# Designing a minibinder against TsaE

The target is the tRNA threonylcarbamoyladenosine biosynthesis protein TsaE from Acholeplasmataceae.

Target sequence: MIKVITNSPEETINLGIKLGEKIKEPLVILLDGNLAAGKTTFTQGLAKGLGIKQIVNSPSYTIMKHYSSDDLELFHLDLYRLDGLGEDFDLEEYLYDAVVVIEWPFQVEELLPKEHLLIKINKISNESRQFKFIPKGEKYKEVLKCLD

Starting binder sequence: SSAYQALAQAAMVMKILWRLSGNAEGAFKLFMRMLEENPELKQFSREEYDEVMKRVGMTEEERETILKLMDEQ

Backbone model:
């Protein structure tokens, strides 16, 4: 487990960028935190570090958003509400070769892979957040070495 | 239509979580809950559910598994 404190939205974005830059293969990231804890801000940084050029927003109107770069795919799932379906997107792309980010993952605990990166995000103050990075599996432990 | 696209999104979420977990029945239950929360998605025929699942890249075996579970509802 690694703990990190950020003191601004920009620091939270930069933490995401740092992690995203080290991800070179499909991963599952679970974001566990309350509303306004910074899950979307962190995911914006993560997507930028992955090389995604699109604007990444909360999927608040839909349960899933899909993004791609030249080299990989990102699926961003928000399982808080299940009545947010309806956004148009291309569905023929498939791949297990994607980074999957899941917000509110314990709504579907029985559907979570055994190996994953769990990130617990707690709001300390208006501008400050605490991140706890809990790797499950050897490749996730390796990815976390970038956060020293 | 908007409902068709919403159904495709629900099917894609089911496929992703099924393939990550290996838990077909759990993924099916989530899919059915999404239909309950979005009642307009219940208007589709068995053939339309199959077509949407095919369009999101589910294999024939995966689709037959889900259709069998739907028949048991």
């Amino acid at each position: 487990m690694i703990k990190v404190i950020t003191n601004s939205p920009e620091e939270t974005i930069n933490l995401g960028i740092k992690l995203g830059e080290k991800i070179k293969e499909p991963l599952v990231i679970l974001l566990d935190g309350n509303l306004a804890a910074g899950k979307t801000t962190f995911t914006q940084g993560l997507a930028k570090g992955l090389g995604i050029k699109q604007i990444v927003n909360s999927p608040s109107y839909t349960i899933m958003k899909h993004y791609s770069s030249d080299d990989l795919e990102l699926f961003h799932l928000d399982l808080y509400r299940l009545d947010g379906l309806g956004e148009d997107f291309d569905l023929e792309e498939y791949l297990y070769d994607a980074v999957v980010v899941i917000e509110w993952p314990f709504q579907v605990e029985e559907l979570l892979p055994k190996e994953h990166l769990l990130i617990k995000i707690n709001k300390i103050s208006n501008e400050s957040r605490q991140f706890k990075f809990i790797p499950k599996g050897e490749k996730y432990k390796e990815v976390l070495k970038c956060l020293d | 239509s908007s409902a068709y696209q919403a159904l495709a999104q629900a099917a894609m979420v089911m496929k992703i979580l099924w393939r990550l977990s290996g838990n077909a029945e759990g993924a099916f239950k989530l899919f059915m809950r999404m239909l309950e929360e979005n009642p307009e998605l219940k208007q589709f025929s068995r053939e339309e559910y199959d077509e949407v699942m095919k369009r999101v890249g589910m294999t024939e075996e995966e689709r037959e598994t889900i259709l069998k579970l739907m028949d048991e509802q």

Nothing here was measured: all structures and outcomes are computed predictions.

## Serine 21 to phenylalanine

What happens when serine 21, in the binder's first helix, becomes phenylalanine?

Predicted binding is much weaker. The small serine rests against the target's Leu111, whereas the variant cannot be placed reliably on the target. There is probably too little room for an aromatic ring, and the starting design remains the baseline.

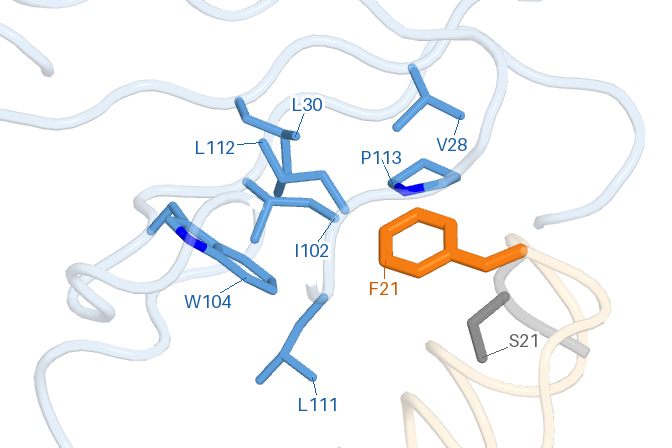
Serine 21 to phenylalanine near target Leu111, Leu112 and Pro113, with the old side chain gray, the new one orange and target residues blue. In every panel, a dashed line is a polar contact in that particular model; a bond that most other predictions lack is treated as absent in the text.

## Glutamine 9 to leucine

How does the binder fare with glutamine 9, also in the first helix, changed to leucine?

This candidate is predicted to bind far more weakly and has no dependable pose. Gln9 hydrogen-bonds to the target's Thr62 and the backbone of Met64 and Gly86, while touching Ile63, Leu85 and Phe89. Leucine's side chain cannot make hydrogen bonds, which likely explains the loss.

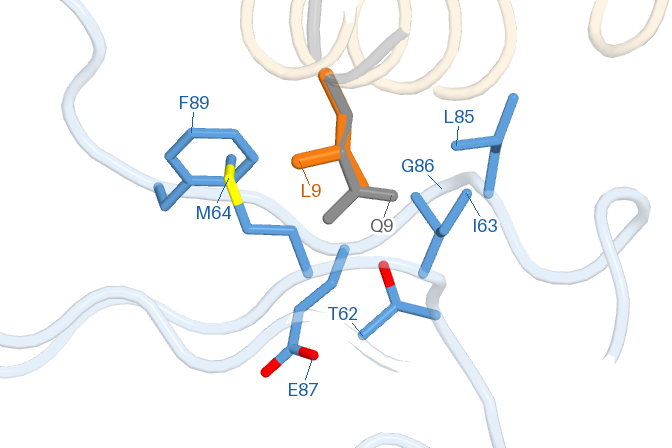
Glutamine 9 to leucine, laid onto the baseline pose, with target Thr62, Met64 and Gly86.

## Alanine 10 to glycine

What follows from changing the next residue, alanine 10, to glycine?

Predicted binding is essentially unchanged. Both residues only graze the target's Leu85, so the methyl group seems to add little. The baseline keeps alanine.

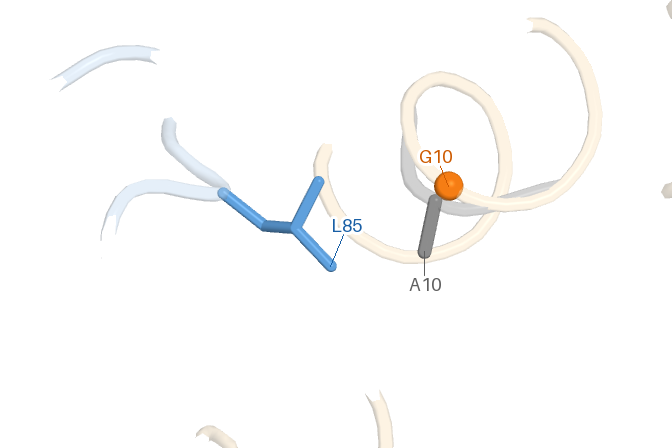
Alanine 10 to glycine beside target Leu85.

## Lysine 15 to leucine and glutamate 37 to glutamine

What is the joint effect of lysine 15 to leucine in the first helix and glutamate 37 to glutamine in the second?

Predicted binding is stronger, and this candidate becomes the baseline. Lys15 brushes the target's Tyr94, while Leu15 finds no lasting contact. Gln37 lies against the target's Leu82 and Asp83 just as glutamate does, and the binder's Gln9 loses its hydrogen bond to Thr62.

These contacts do not explain the gain. Removing a negative charge beside Asp83 may ease repulsion, but neither change can be credited alone.

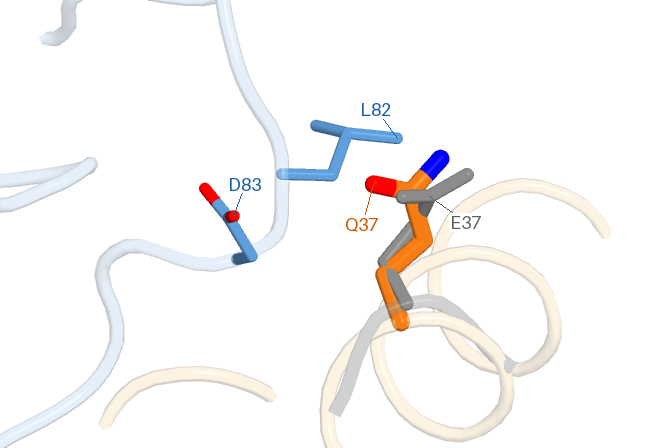
Glutamate 37 to glutamine beside target Leu82 and Asp83.

## Alanine 11 to phenylalanine

How does changing alanine 11 to phenylalanine in the first helix affect the design?

The prediction hardly moves. Neither side chain stays in touch with the target, so the ring apparently has nothing to engage. Alanine stays.

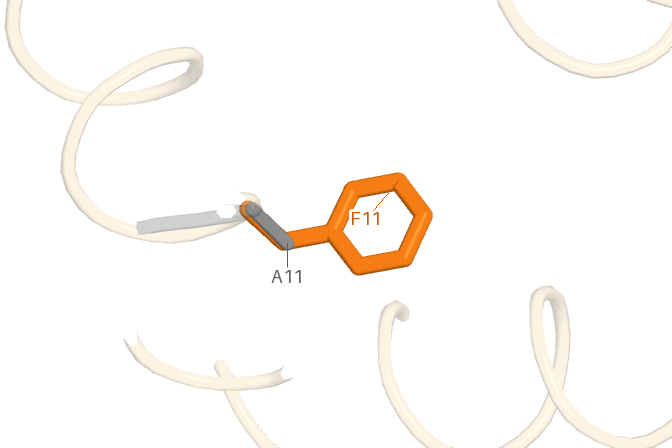
Alanine 11 to phenylalanine, with no target residue near enough to draw.

## Alanine 8 to methionine and leucine 30 to methionine

What comes of pairing alanine 8 to methionine in the first helix with leucine 30 to methionine in the second?

Modelled binding becomes much weaker, and both changes are dropped. Met8 touches the target's Phe89 and Leu91, as alanine does. Met30 keeps the target's Leu82 and Val108 but loses Leu111. The binder's Leu17 also leaves Leu77, and its Asn23 loses a hydrogen bond to the Glu110 backbone.

Branched leucine may fit this hydrophobic patch better than flexible methionine, though the extra bulk at position 8 could also be responsible.

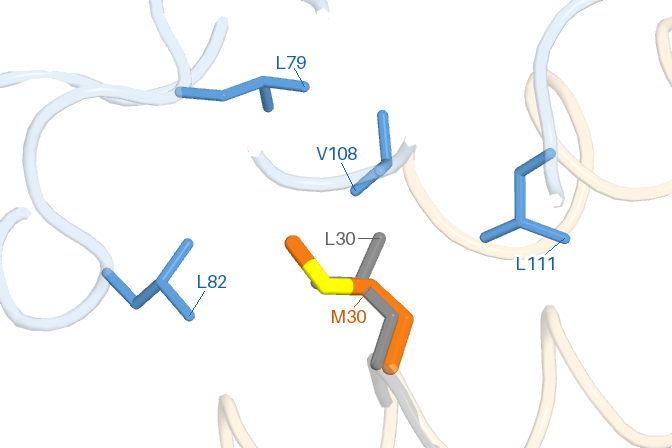
Leucine 30 to methionine among target Leu79, Leu82, Val108 and Leu111.

## Glutamine 37 to threonine

Does changing glutamine 37 to threonine make a difference?

Binding is predicted to stay about level. The shorter threonine still meets the target's Leu82 and Asp83, suggesting that length matters little here. The binder's Arg55 gains a contact with the target's Leu91, without evident benefit, and the baseline retains glutamine.

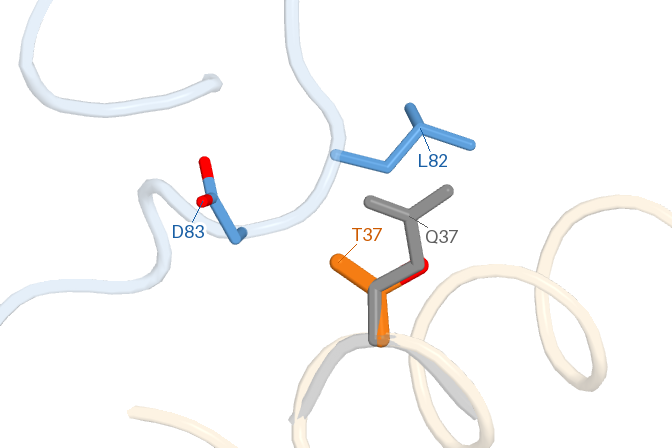
Glutamine 37 to threonine beside target Leu82 and Asp83.

## Glutamine 9 to isoleucine

What does changing glutamine 9 to isoleucine do?

The candidate shows far weaker predicted binding and is discarded. Isoleucine sits against the target's Met64, Gly86 and Phe89, but gives up glutamine's hydrogen bonds to the Met64 and Gly86 backbone and its contact with Leu85. The binder's Ala10 and Leu17 also slip off the target's Leu85 and Leu77, respectively. As with leucine, nonpolar contact seems a poor substitute for the amide's bonds.

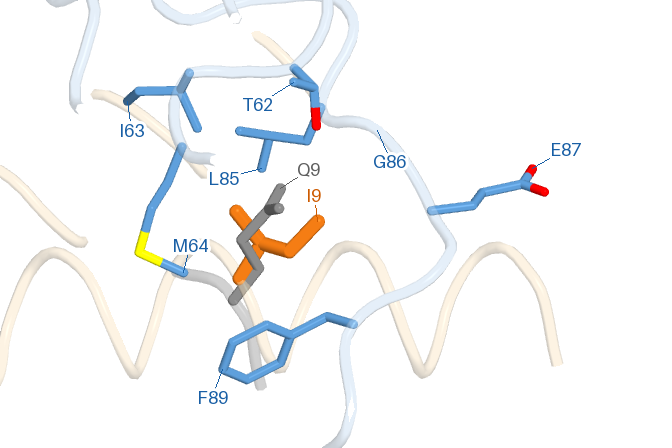
Glutamine 9 to isoleucine among target Met64, Leu85, Gly86 and Phe89.

## Glutamine 37 to asparagine

Where does changing glutamine 37 to asparagine leave the design?

There is no appreciable shift in predicted binding, so the baseline stands. Asparagine preserves the contacts with the target's Leu82 and Asp83, and a hydrogen bond appears between the binder's Arg19 and the target's Tyr96. These neutral polar side chains look interchangeable at position 37.

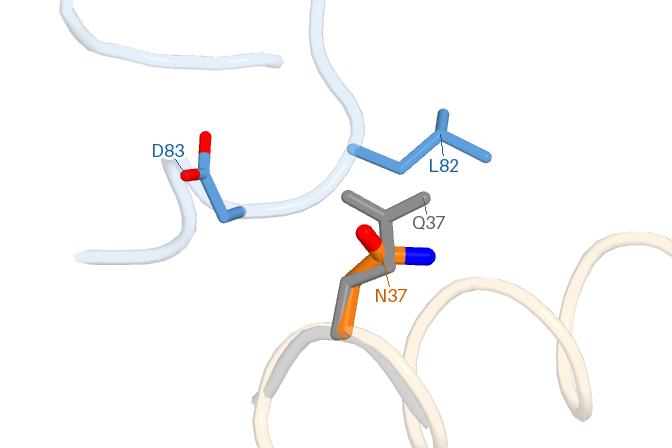
Glutamine 37 to asparagine beside target Leu82 and Asp83.

## Serine 2 to asparagine

How does the design respond when serine 2, in the loop at the binder's start, changes to asparagine?

Stronger binding is predicted, and Asn2 joins the baseline. Serine skims the target's Glu87 and asparagine skims Gly86, so direct contact explains little. Farther along the binder, Gln9 gains the target's Ile63, Met12 gains Glu93 and Leu15 gains Tyr94. The change may subtly alter how the first helix is seated.

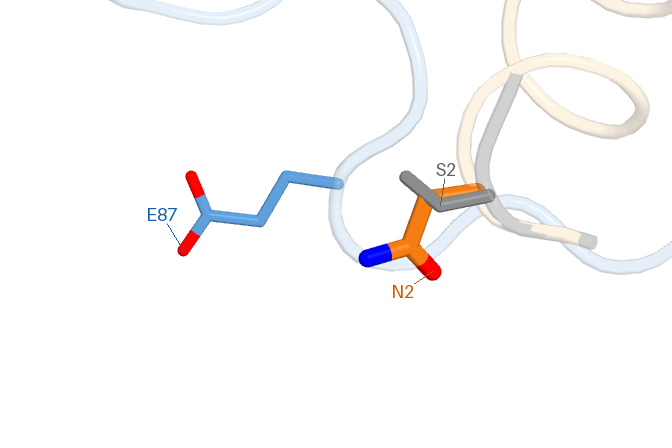
Serine 2 to asparagine near target Glu87.

## Leucine 30 to tyrosine and glutamine 37 to glutamate

What results from combining leucine 30 to tyrosine with glutamine 37 to glutamate in the second helix?

Predicted binding turns far weaker, with no trustworthy pose, and neither change is kept. Tyrosine may crowd the target's Leu82, Val108 and Leu111, which leucine fits against, while glutamate restores a negative charge near Asp83. The starting design holds a pose with Glu37, making tyrosine the likelier cause, although it is not tested alone.

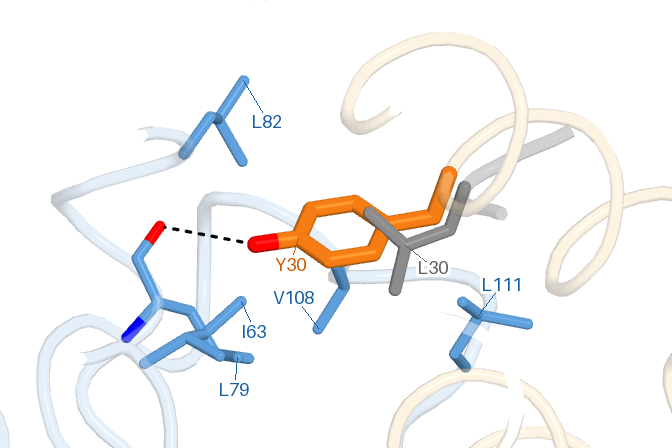
Leucine 30 to tyrosine among target Leu82, Val108 and Leu111.

## Leucine 20 to isoleucine

What is the effect of changing leucine 20 to isoleucine in the first helix?

The model predicts weaker binding, so leucine stays. Leu20 nestles against the target's Val28, Val100 and Pro113, but isoleucine misses Val100. The binder's Met12 also loses the target's Glu93, and its Leu15 and Ile16 lose Tyr94. The isomers are similarly hydrophobic, so shape is the probable reason: isoleucine branches closer to the backbone.

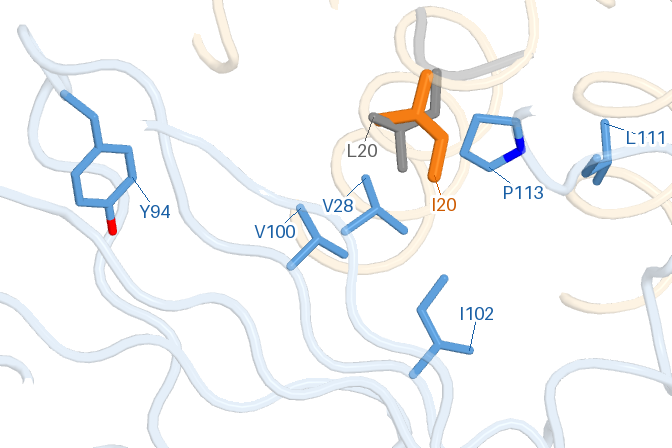
Leucine 20 to isoleucine among target Val28, Val100 and Pro113.

## Arginine 19 to serine

What happens if arginine 19, in the first helix, changes to serine?

Binding is expected to be weaker, and the change is set aside. Arginine lies against the target's Tyr94, while serine holds no lasting contact. The binder's Leu15 and Ile16 lose Tyr94 too, and its Met12 loses Glu93. New contacts with the target's Tyr96, from Leu15 and the backbone of the binder's Val56, do not compensate. Arginine's long side chain may help steady this tyrosine-bearing loop.

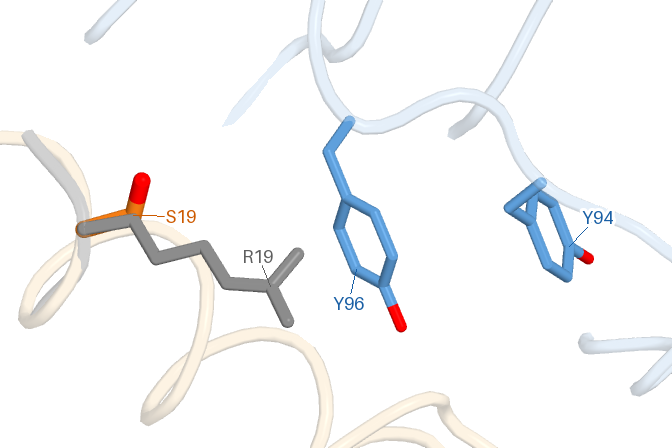
Arginine 19 to serine near target Tyr94 and Tyr96.

## Arginine 19 to tyrosine and leucine 41 to alanine

How does arginine 19 to tyrosine fare together with leucine 41 to alanine in the third helix?

Much weaker binding is predicted, and the candidate's placement is uncertain. In the baseline, which stands, Arg19 meets the target's Tyr94 and Leu41 lightly touches its Leu85. A rigid ring may fit poorly at position 19, or trimming Leu41 may loosen the binder's own fold. These effects cannot be separated.

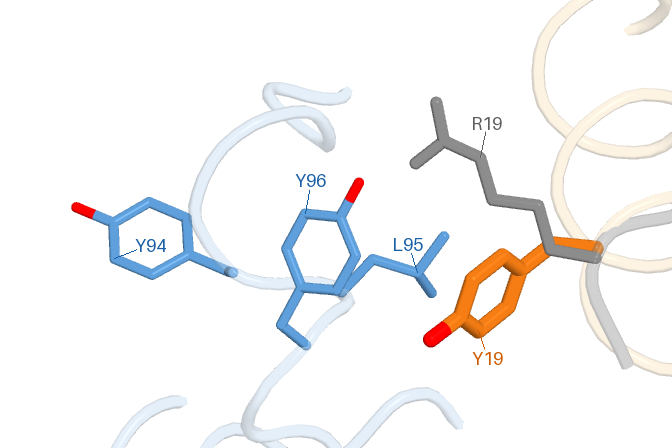
Arginine 19 to tyrosine near target Tyr94, Leu95 and Tyr96.

## Glutamine 9 to asparagine and asparagine 23 to alanine

What follows when glutamine 9 to asparagine accompanies asparagine 23 to alanine, in the loop after the first helix?

The pair makes predicted binding weaker and is not carried forward. Asn9 still touches the target's Phe89, but bonds to the backbone of Leu85 and Glu87 in place of Thr62 and the Met64 and Gly86 backbone. Ala23 cannot keep asparagine's hydrogen bond to the target's Glu110 backbone and only grazes Leu111. Elsewhere, the binder's Ala8 loses Phe89, while its Arg33 gains a bond to the target's Gln107 backbone.

The shorter reach at position 9, the missing amide at position 23, or both could be responsible.

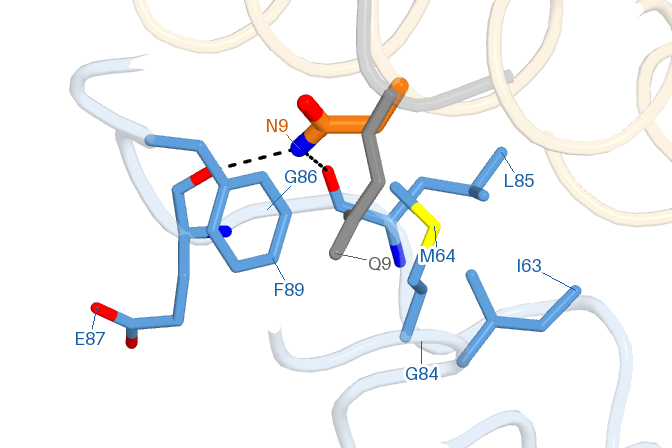
Glutamine 9 to asparagine among target Met64, Leu85, Gly86 and Glu87.

## Glutamine 5 to lysine

What does changing glutamine 5 to lysine do near the start of the first helix?

Predicted binding is weaker, so glutamine remains. Gln5 lightly touches the target's Gly86, Phe89 and Asp90. Lysine brushes Gly86 and Phe89 but misses Asp90, despite its opposite charge. The contacts that arrive with Asn2 (binder Gln9, Met12 and Leu15 with target Ile63, Glu93 and Tyr94) disappear, suggesting that the helix shifts.

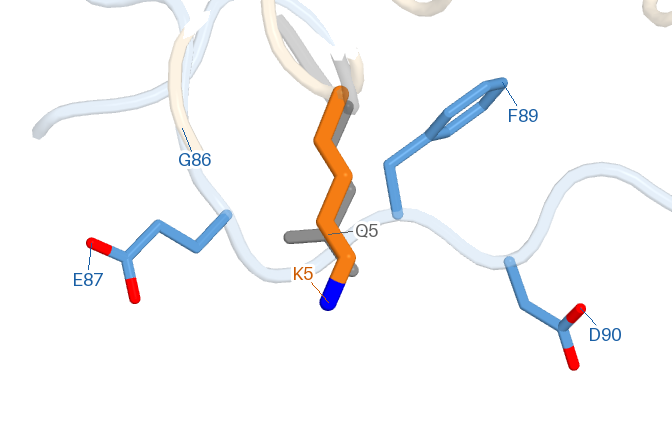
Glutamine 5 to lysine near target Gly86, Glu87, Phe89 and Asp90.

## Methionine 12 to isoleucine

How does the design fare with methionine 12, midway along the first helix, changed to isoleucine?

This candidate gives stronger predicted binding and becomes the baseline. Isoleucine keeps the target's Met64, Phe89 and Tyr94, gives up Phe75, Glu92 and Glu93, and adds Tyr96. The binder's Leu15 moves from Tyr94 to Tyr96, and its Ile16 gains Leu77 and Tyr96, although Ala8 loses Phe89 and Gln9 loses Leu85. The compact side chain may let the helix and Tyr96 settle together more snugly.

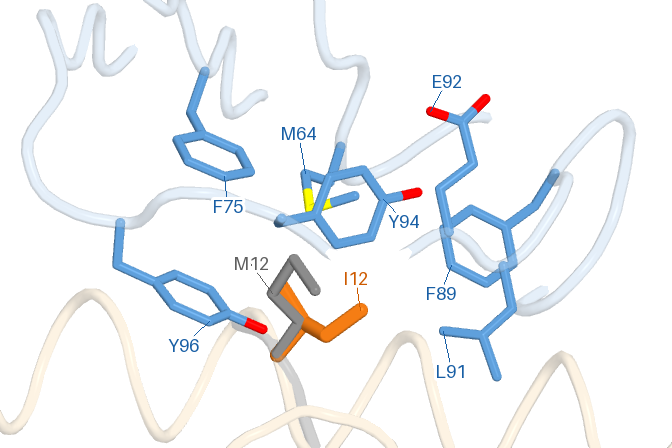
Methionine 12 to isoleucine among target Met64, Phe89, Tyr94 and Tyr96.

## The resulting design

The best design carries serine 2 to asparagine, methionine 12 to isoleucine, lysine 15 to leucine and glutamate 37 to glutamine. Its predicted binding is far stronger than the starting design's, and its interface is modelled with confidence.

Final binder sequence: SNAYQALAQAAIVMLILWRLSGNAEGAFKLFMRMLEQNPELKQFSREEYDEVMKRVGMTEEERETILKLMDEQ

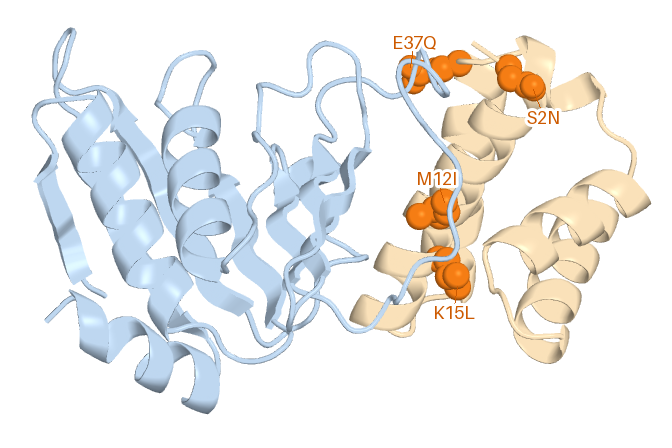
The final complex, with the target pale blue, the binder pale orange and the side chains that differ from the start as orange spheres.

## What TsaE wants from a binder

The predictions favor a closely fitted hydrophobic face. The binder's Ile12, Ile16, Leu17 and Leu20 cover the target's strand residues Val28, Met64, Phe75, Leu77 and Val100, with Ile12, Leu15 and Ile16 meeting Tyr96. On the second helix, Leu30 and Met34 lie against the target's Leu82 and nearby hydrophobic residues. Shape counts, with isoleucine preferred over methionine at position 12 and leucine over isoleucine at position 20.

Amides tie this face to the target's backbone: Gln9 to Met64 and Gly86, Asn23 to Glu110, and Asn38 to Leu82, Gly84 and Leu85. Of these, Gln9 has the clearest support. At the edges, the predictions favor Asn2, Gln5 and Arg19, and accept glutamine, threonine or asparagine at position 37. The changes tried at positions 10 and 11 matter little.

The predictions argue against nonpolar replacements for Gln9, a bulky ring at position 21, lysine at position 5 and serine at position 19. Replacing Leu30 also looks risky, though that evidence comes only from paired changes.